Designing a nanobody against a Nonomuraea TPR protein

How can a small binder grip a surface where oily and aromatic side chains lie among charges of both signs? It has to cover the nonpolar groups while leaving the charged ones with water or a suitable partner. That is the problem posed by this site on a tetratricopeptide repeat (TPR) protein from Nonomuraea.

Target sequence: MNNLGLALREVRRFEEAIAAHEQATAIHREVGDRHAEGRALNNVGIALQQVWRFEEAIASHQQAATIFEAFGDHYSRDIALANLAEDRRLRDE

Starting nanobody: QVQLVESGGGLVQAGGSLRLSCAASGSLTRHAVMGWYRQAPGKQRELVAAIKEKGKTLYADSVKGRFTLSRDNAKNTVYLQMNSLKPEDTAVYYCNVYDKRSYWGQGTQVTVSS

A model of the two together, with the target as the first chain:
């Protein structure tokens, strides 16, 4: 029996993910929750990388790293910086 | 400013083939990514395929093995060869160039009948 009765893929459409994370970023910025903004920006950057929008991904990861640095959250900062480095590597590949 | 001229598209029977082309005018950086998105009625626009200057490609899972994207850097033109077309491929297909920002073609209709 074929389990593909609806041809629904599990892969999230990256353009929808970008829009959702950008909206979350804007909401967190409006309410002043800077650490949550940093997390949303990192997620935006990951989604942008998946569709090869590298300059925007780099900017989002840079902003996330800056926010995490300001909170002393070096663990999250280092993740954002690693994502930024991967953005640059993939762009230049 | 980048301008895009799309061609191709049309009506085709399921299992058939079409070839879309898109020529970009203006200056592109070496980081420019060219490709195609599509939008079916009532649905969100989705990435179909993208290609870098050096020829590396990215495909949506739904089109892998059926669609082939190629790029002629001398002409700043991309070609989307669409084989084994299905009714689910029916959509408006938009050429896209991402070079610091996105530039979009006017869209061309592809209709796949049963």
């Amino acid at each position: 029996m074929n389990n593909l009765g609806l041809a629904l893929r599990e892969v999230r459409r990256f353009e929808e993910a970008i829009a959702a994370h950008e909206q979350a970023t804007a909401i967190h910025r409006e309410v002043g929750d800077r650490h949550a903004e940093g997390r949303a920006l990192n997620n935006v950057g990951i989604a942008l990388q998946q569709v090869w929008r590298f300059e925007e991904a780099i900017a989002s990861h840079q902003q996330a790293a800056t926010i995490f640095e300001a909170f002393g959250d070096h663990y999250s900062r280092d993740i954002a910086l690693a994502n930024l480095a991967e953005d640059r590597r993939l762009r230049d590949e | 400013q980048v301008q895009l001229v799309e061609s191709g598209g049309g009506l085709v029977q399921a299992g058939g083939s079409l070839r879309l082309s898109c020529a970009a005018s203006g200056s592109l950086t070496r980081h420019a990514v060219m490709g195609w998105y599509r939008q079916a009625p009532g649905k969100q626009r989705e990435l179909v395929a993208a290609i870098k200057e050096k020829g590396k490609t990215l495909y949506a899972d739904s089109v892998k093995g059926r669609f082939t994207l190629s790029r002629d850097n001398a002409k700043n033109t991309v070609y989307l060869q669409m084989n084994s077309l299905k009714p689910e491929d029916t959509a408006v297909y938009y050429c896209n160039v991402y070079d610091k920002r996105s530039y979009w073609g006017q869209g061309t209709q592809v209709t796949v009948s049963s």

All structures and binding effects here are computed, so however plausible they seem, they remain predictions. Numbering runs sequentially along each chain. Target residues are marked as such, and all others belong to the binder, whose variable loops are CDR1, CDR2 and CDR3. Each round is compared with the baseline, the best design so far, and only improvements carry forward.

1. How does Y to K at position 98 affect binding? Prediction: positively. In CDR3, tyrosine lies against target R53, E55 and E56 and hydrogen-bonds to the last of these. Lysine keeps only the R53 contact, but the binder shifts: H31 reaches target E55 and hydrogen-bonds to target R91, V33 meets target F54, and L47 leaves target V51. A flexible positive side chain may suit the nearby glutamates and let CDR1 settle closer. This becomes the baseline.

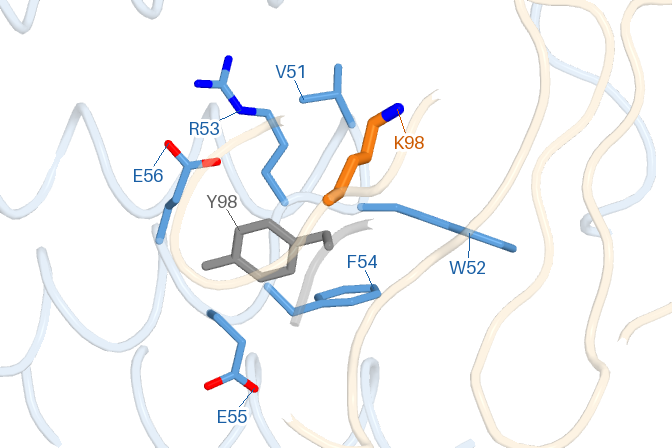
Y to K at position 98 near target R53, E55 and E56, with the old side chain gray, the new one orange and target residues blue. Throughout, dashed lines are the polar contacts of just the one model drawn; a bond that most other predictions lack is treated as absent in the text.

2. Does combining V to F at position 33, T to L at position 57 and L to Y at position 58 strengthen binding? Prediction: no, it becomes much weaker. In the baseline, V33 and L58 both rest against target W52, while T57 only grazes it. The variant has no reliable pose. Larger side chains may crowd the tryptophan, though none can be blamed individually.

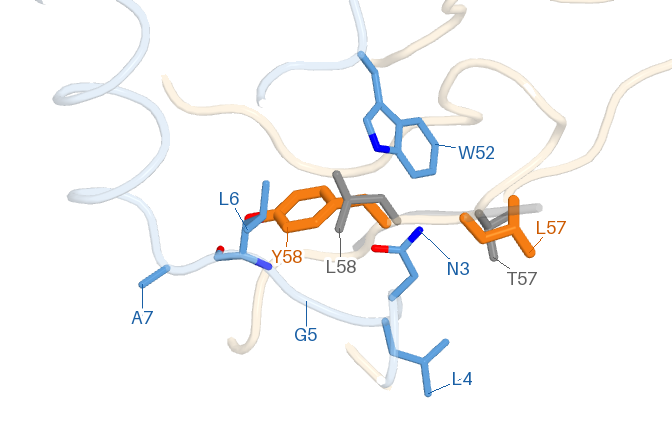
L to Y at position 58 and T to L at position 57, laid onto the baseline pose near target L4, L6 and W52.

3. Does a variant with K to R at position 52, R to G at position 101 and S to D at position 102 bind less well than the baseline? Prediction: yes, far less well. At CDR2 position 52, arginine keeps lysine's salt bridge to target E93 and adds a hydrogen bond to the target R91 backbone, but loses target F54. Glycine gives up a faint contact with target E56, and aspartate puts a negative charge near it. Lost packing and repulsion could both contribute.

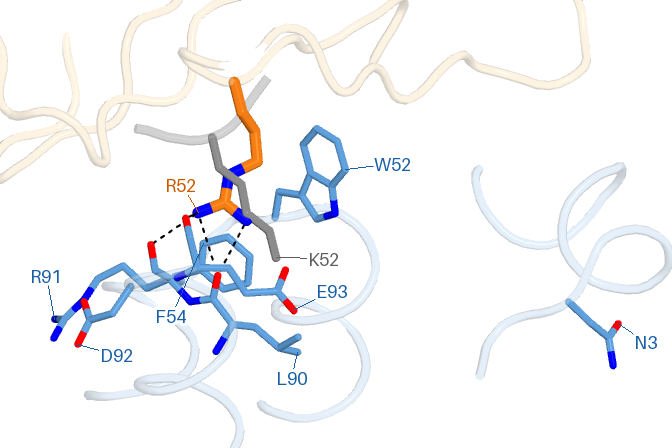
K to R at position 52 among target W52, F54, L90, R91 and E93.

4. Should we worry that R to G at position 101 alone might harm binding? Prediction: yes, binding worsens. This CDR3 arginine only brushes target E56, and glycine makes no steady contact. The pose shifts, separating H31 from target E55 and E46 from target L8. The cost may come from this repositioning, since little direct contact is lost.

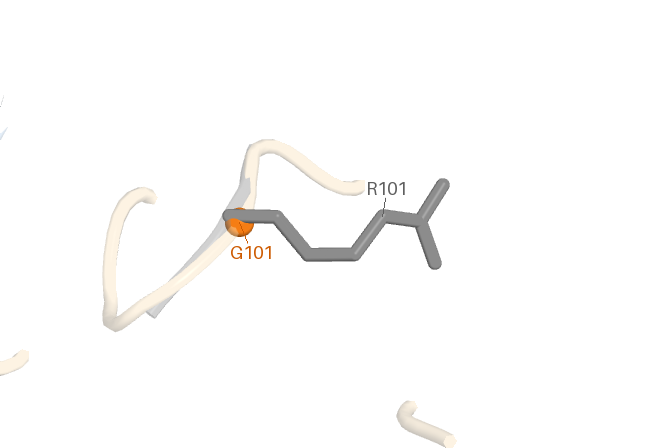
R to G at position 101, with the old binder laid onto the new pose and no target residue close enough to draw.

5. What is the impact of S to K at position 102? Prediction: strongly negative. Serine sits at the edge of the interface, close to target R53 and E56, and with lysine no dependable pose emerges. Lysine might attract the glutamate, but it might also crowd or repel the arginine.

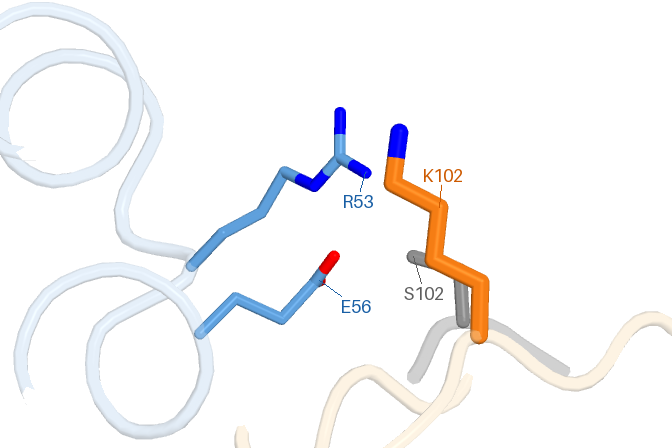
S to K at position 102, laid onto the baseline pose beside target R53 and E56.

6. Does K to E at position 98 strengthen binding? Prediction: no, it weakens it. Glutamate keeps the contact with target R53 and adds a salt bridge to it, but also lies near the negative target E56. The binder moves, and K52 loses its salt bridge to target E93. The new charge pair apparently fails to repay these costs.

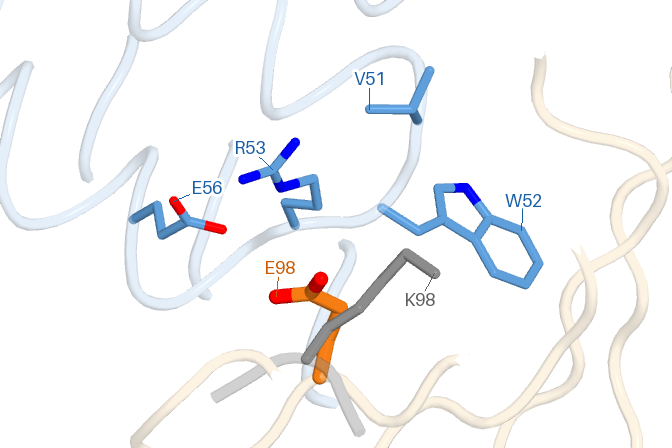
K to E at position 98 near target R53 and E56.

7. Does the variant with S to N at position 102 bind less well than the baseline? Prediction: yes, less well. Asparagine turns serine's marginal contact with target E56 into a hydrogen bond. However, the pose shifts, and H31 loses target E55 while E46 loses target L8, as in round 4. A bond gained at the edge may cost packing elsewhere.

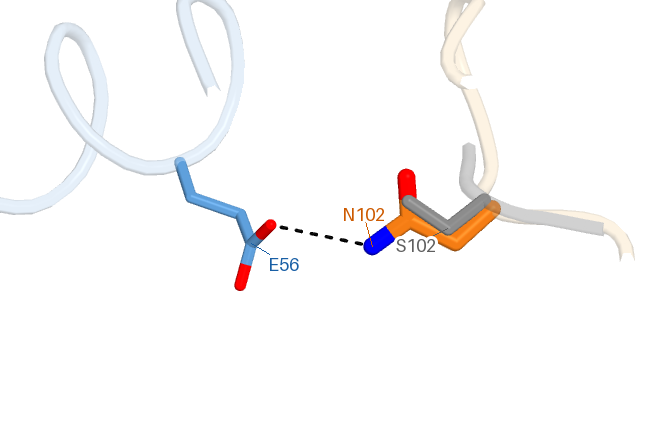
S to N at position 102 beside target E56, with the old binder laid onto the new pose.

8. Is there reason to worry about L to I at position 58, Y to I at position 59 and D to E at position 99 together? Prediction: yes, binding suffers badly. In the baseline, L58 nestles against target L4, G5, L6 and W52, Y59 pairs backbone to backbone with target L4, and D99 skirts target E55 and E56. No convincing pose remains. Isoleucines branch close to the backbone and may fit this stretch poorly, but the changes are not tested separately.

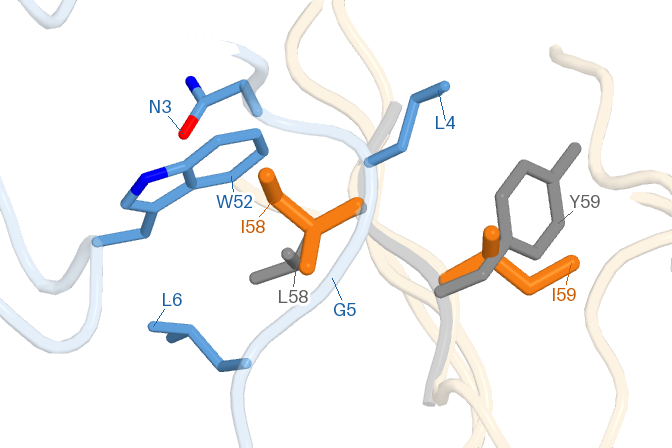
L to I at position 58 and Y to I at position 59, laid onto the baseline pose near target L4, G5, L6 and W52.

9. How would you describe the effect of L to D at position 58? Prediction: strongly negative. Leucine covers a largely nonpolar patch formed by target L4, G5, L6 and W52, and the aspartate variant cannot be placed reliably. A short, charged side chain probably fills this space poorly and is costly to remove from water.

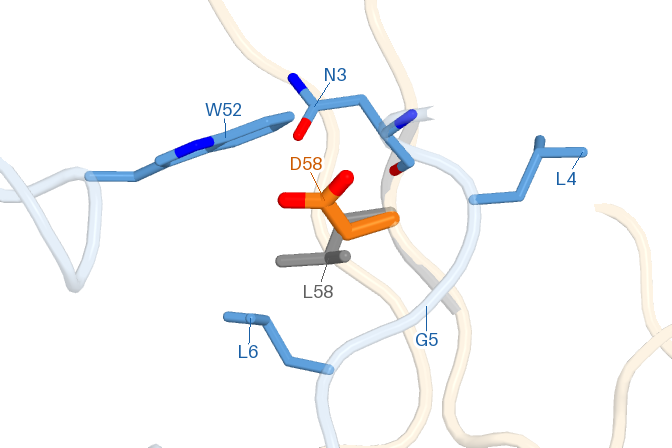
L to D at position 58, laid onto the baseline pose by target L4, G5, L6 and W52.

10. Does A to P at position 50 strengthen binding? Prediction: yes, it does. Both residues touch target W52 from the start of CDR2. Nearby, L58 loses target G5 and Y59 loses its backbone bond to target L4, so the contacts do not explain the gain. Proline may fit the aromatic ring better or stiffen the binder helpfully. This is the new baseline.

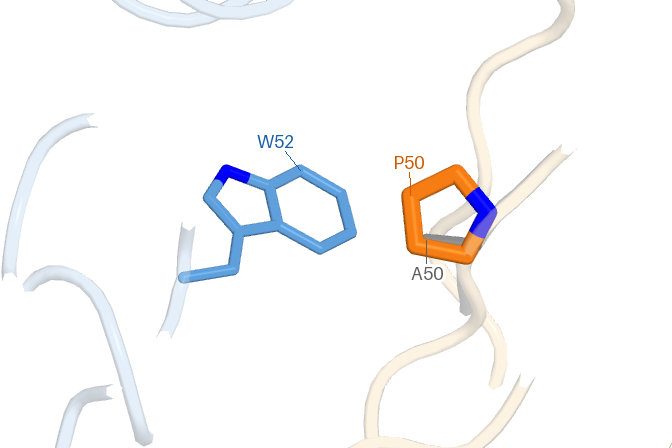
A to P at position 50 against target W52.

11. With P50 in place, does R to G at position 101 give a variant that binds less well? Prediction: no, about as well. Arginine and glycine both make only glancing contact with target E56, and the shift seen in round 4 does not recur. The effect of a change evidently depends on the surrounding design. The baseline stays.

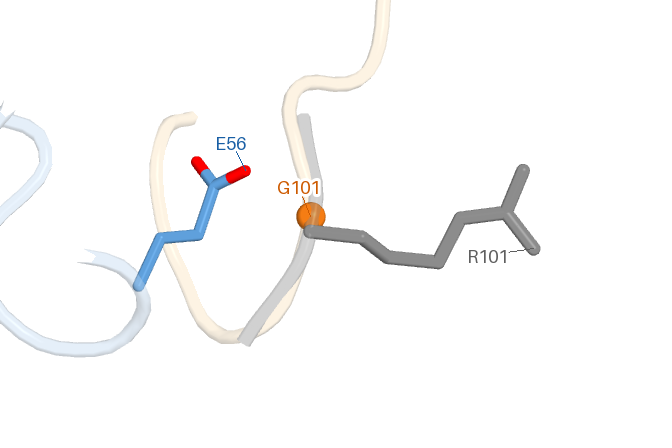
R to G at position 101 near target E56.

12. Should we worry about combining K to R at position 56, R to G at position 101 and S to N at position 102? Prediction: no, binding should improve. In CDR2, arginine keeps lysine's salt bridge to target E93 and also lies against that residue, while K54 loses its contact there. Position 101 remains marginal, and N102 now rests on target R53. Arginine's broad charged group may help, but it is never tested alone. All three changes enter the baseline.

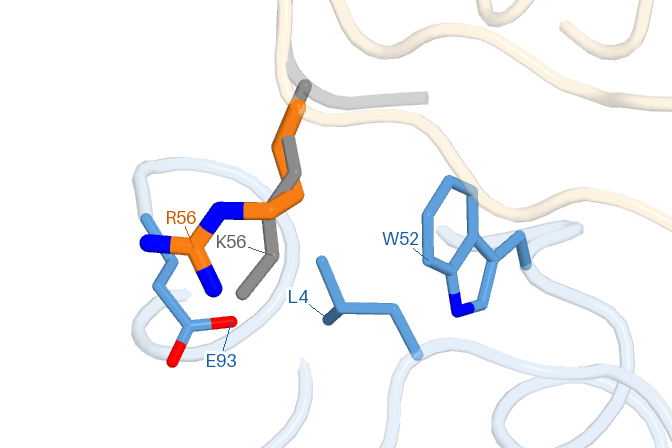
K to R at position 56 near target L4, W52 and E93.

13. What does Y to R at position 59 do to binding? Prediction: it weakens it greatly. Y59 now pairs its backbone with that of target L6, and the arginine variant has no trustworthy pose. Arginine could form the same backbone bond, so that contact alone does not explain the loss. The tyrosine ring may help hold this segment in shape.

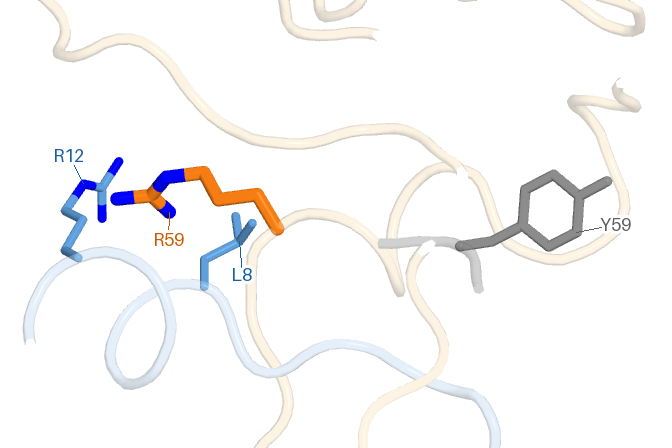
Y to R at position 59, laid onto the baseline pose near target L8 and R12.

14. Do T to P at position 29, H to N at position 31 and T to V at position 57 together strengthen binding? Prediction: no, it falls sharply. The threonines have only slight contacts, T29 with target E55 and T57 with target W52, whereas H31 lies against target E55 and R91. The variant's placement is uncertain. Losing the histidine ring or bending CDR1 with proline could be responsible.

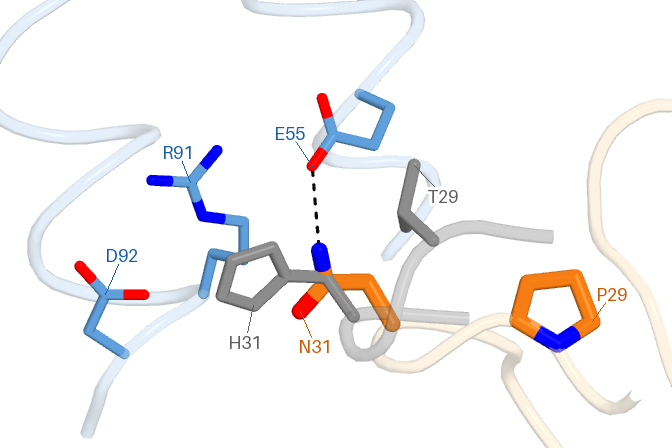
H to N at position 31 and T to P at position 29 near target E55, R91 and D92.

15. Does a variant with V to Y at position 33, Y to F at position 59 and K to W at position 98 bind less well? Prediction: yes, much less well. The baseline has V33 against target W52 and F54, Y59 bonded to the target L6 backbone, and K98 against target R53. No clear pose survives. Bulky rings at 33 and 98 may obstruct the fit, although the individual effects are unknown.

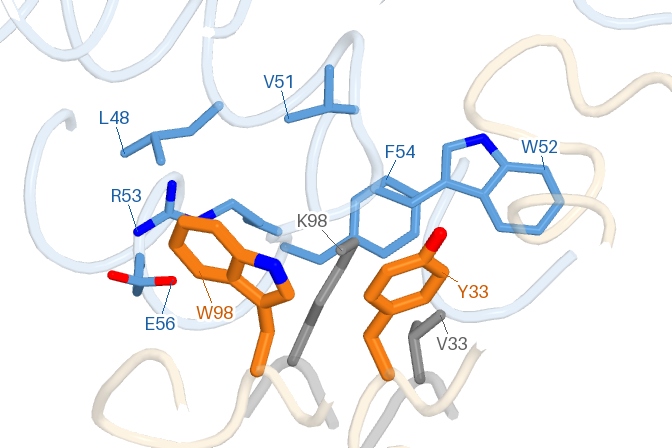
V to Y at position 33 and K to W at position 98, laid onto the baseline pose near target W52, R53 and F54.

16. Might K to R at position 54 spoil binding? Prediction: no, it seems to leave binding alone. Both CDR2 residues hydrogen-bond to the target D92 backbone, while the packing moves from target D92 to target E93. Either long, positive side chain appears to suit this acidic end of the target. The baseline keeps K54.

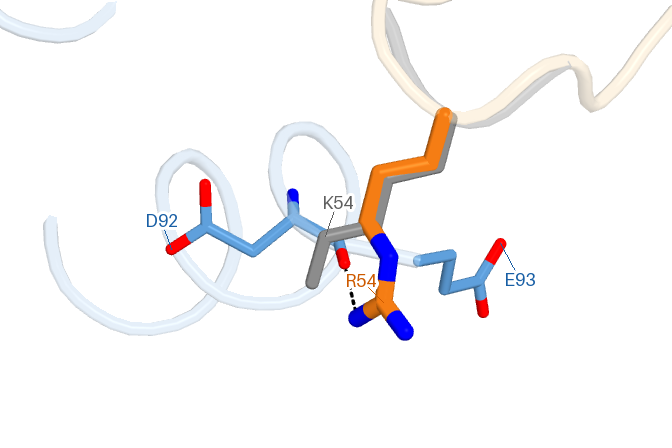
K to R at position 54 beside target D92 and E93.

17. What is the impact of D to S at position 99? Prediction: negligible. Aspartate only skirts target E55 and E56. Serine hydrogen-bonds to target E55, and T29 also touches and bonds to that glutamate. Such bonds may merely replace bonds to water. The baseline keeps D99.

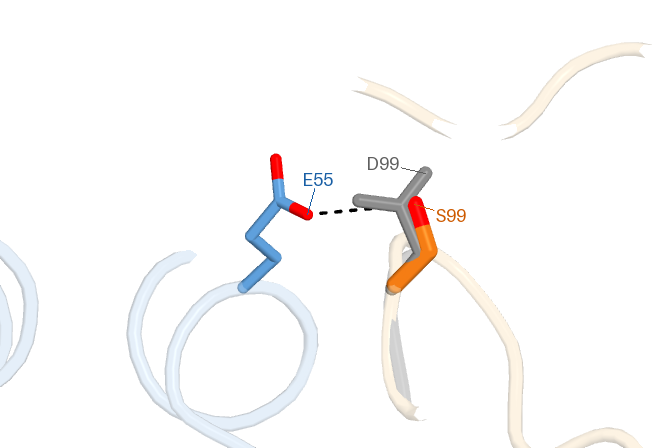
D to S at position 99 next to target E55.

18. Does combining L to P at position 58, D to R at position 99 and G to I at position 101 strengthen binding? Prediction: no, it becomes far weaker. In the baseline, L58 covers target L4, L6 and W52, while the two CDR3 residues sit loosely near target E56. No reliable pose is found. Round 9 makes the loss of leucine a suspect, without clearing the other changes.

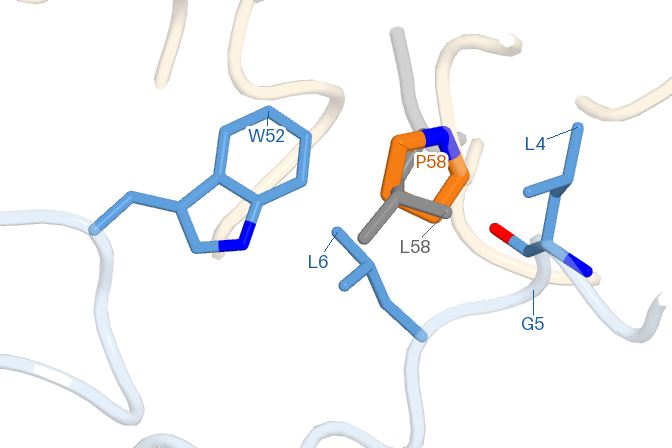
L to P at position 58, laid onto the baseline pose by target L4, G5, L6 and W52.

19. Does the variant with K to D at position 52 bind less well than the baseline? Prediction: yes, far less well. Lysine runs along target W52 and F54, hydrogen-bonds to the target L90 backbone and forms a salt bridge with target E93. With aspartate, the pose becomes unreliable. It is probably too short for this packing, and its charge would repel the glutamate.

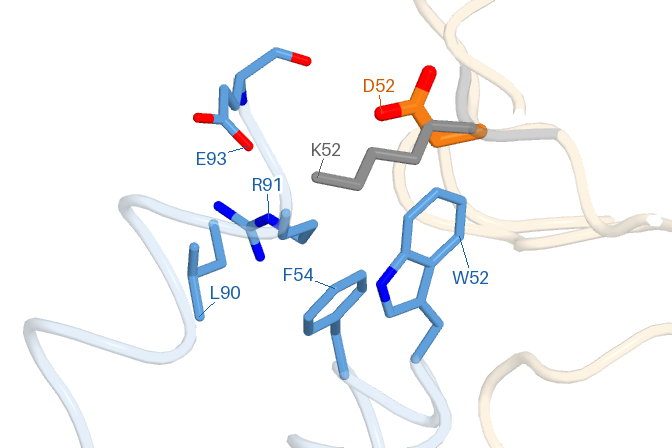
K to D at position 52, laid onto the baseline pose among target W52, F54, L90 and E93.

The best design is the baseline from round 12, carrying P50, R56, K98, G101 and N102. It is predicted to bind far better than the starting nanobody, with a confidently modelled interface.

Final sequence: QVQLVESGGGLVQAGGSLRLSCAASGSLTRHAVMGWYRQAPGKQRELVAPIKEKGRTLYADSVKGRFTLSRDNAKNTVYLQMNSLKPEDTAVYYCNVKDKGNYWGQGTQVTVSS

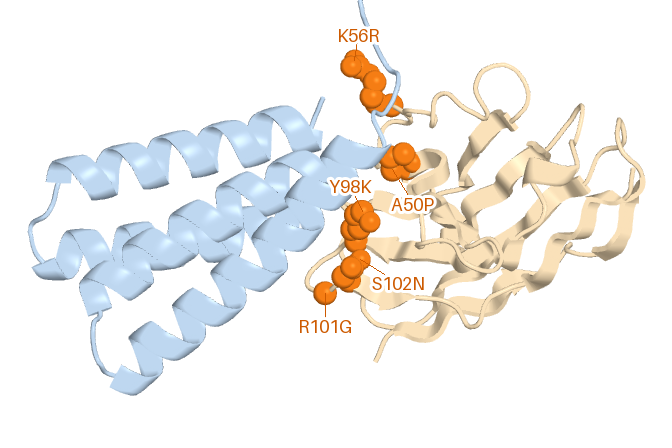
The final complex, with the target pale blue, the binder pale orange and side chains that differ from the start as orange spheres.

What does this target want from a binder? The predictions favor a close nonpolar fit around target W52, supplied by V33, P50, L58 and the carbon chain of K52. L58 extends this cover to target L4 and L6, and Y59 pairs with the target backbone alongside it. At the acidic end of the target chain, they favor long, positive side chains: lysine at 52, lysine or arginine at 54, and arginine at 56, the last supported only in combination.

Around the charged patch of target R53, E55 and E56, the predictions prefer lysine at 98 to tyrosine or glutamate. H31 spans target E55 and R91, while the preferences at 101 and 102 appear to depend on the rest of the design. The framework contributes too, with Y37 and Q44 hydrogen-bonding to target E15 and R12, and E46 and L47 covering target L8, L6 and V11.

The predictions argue against aspartate at 52 or 58, arginine at 59 and lysine at 102, and less directly against large rings at 33. They also give little reason to chase extra hydrogen bonds or salt bridges at the edge of the site, especially when these disturb the packing elsewhere.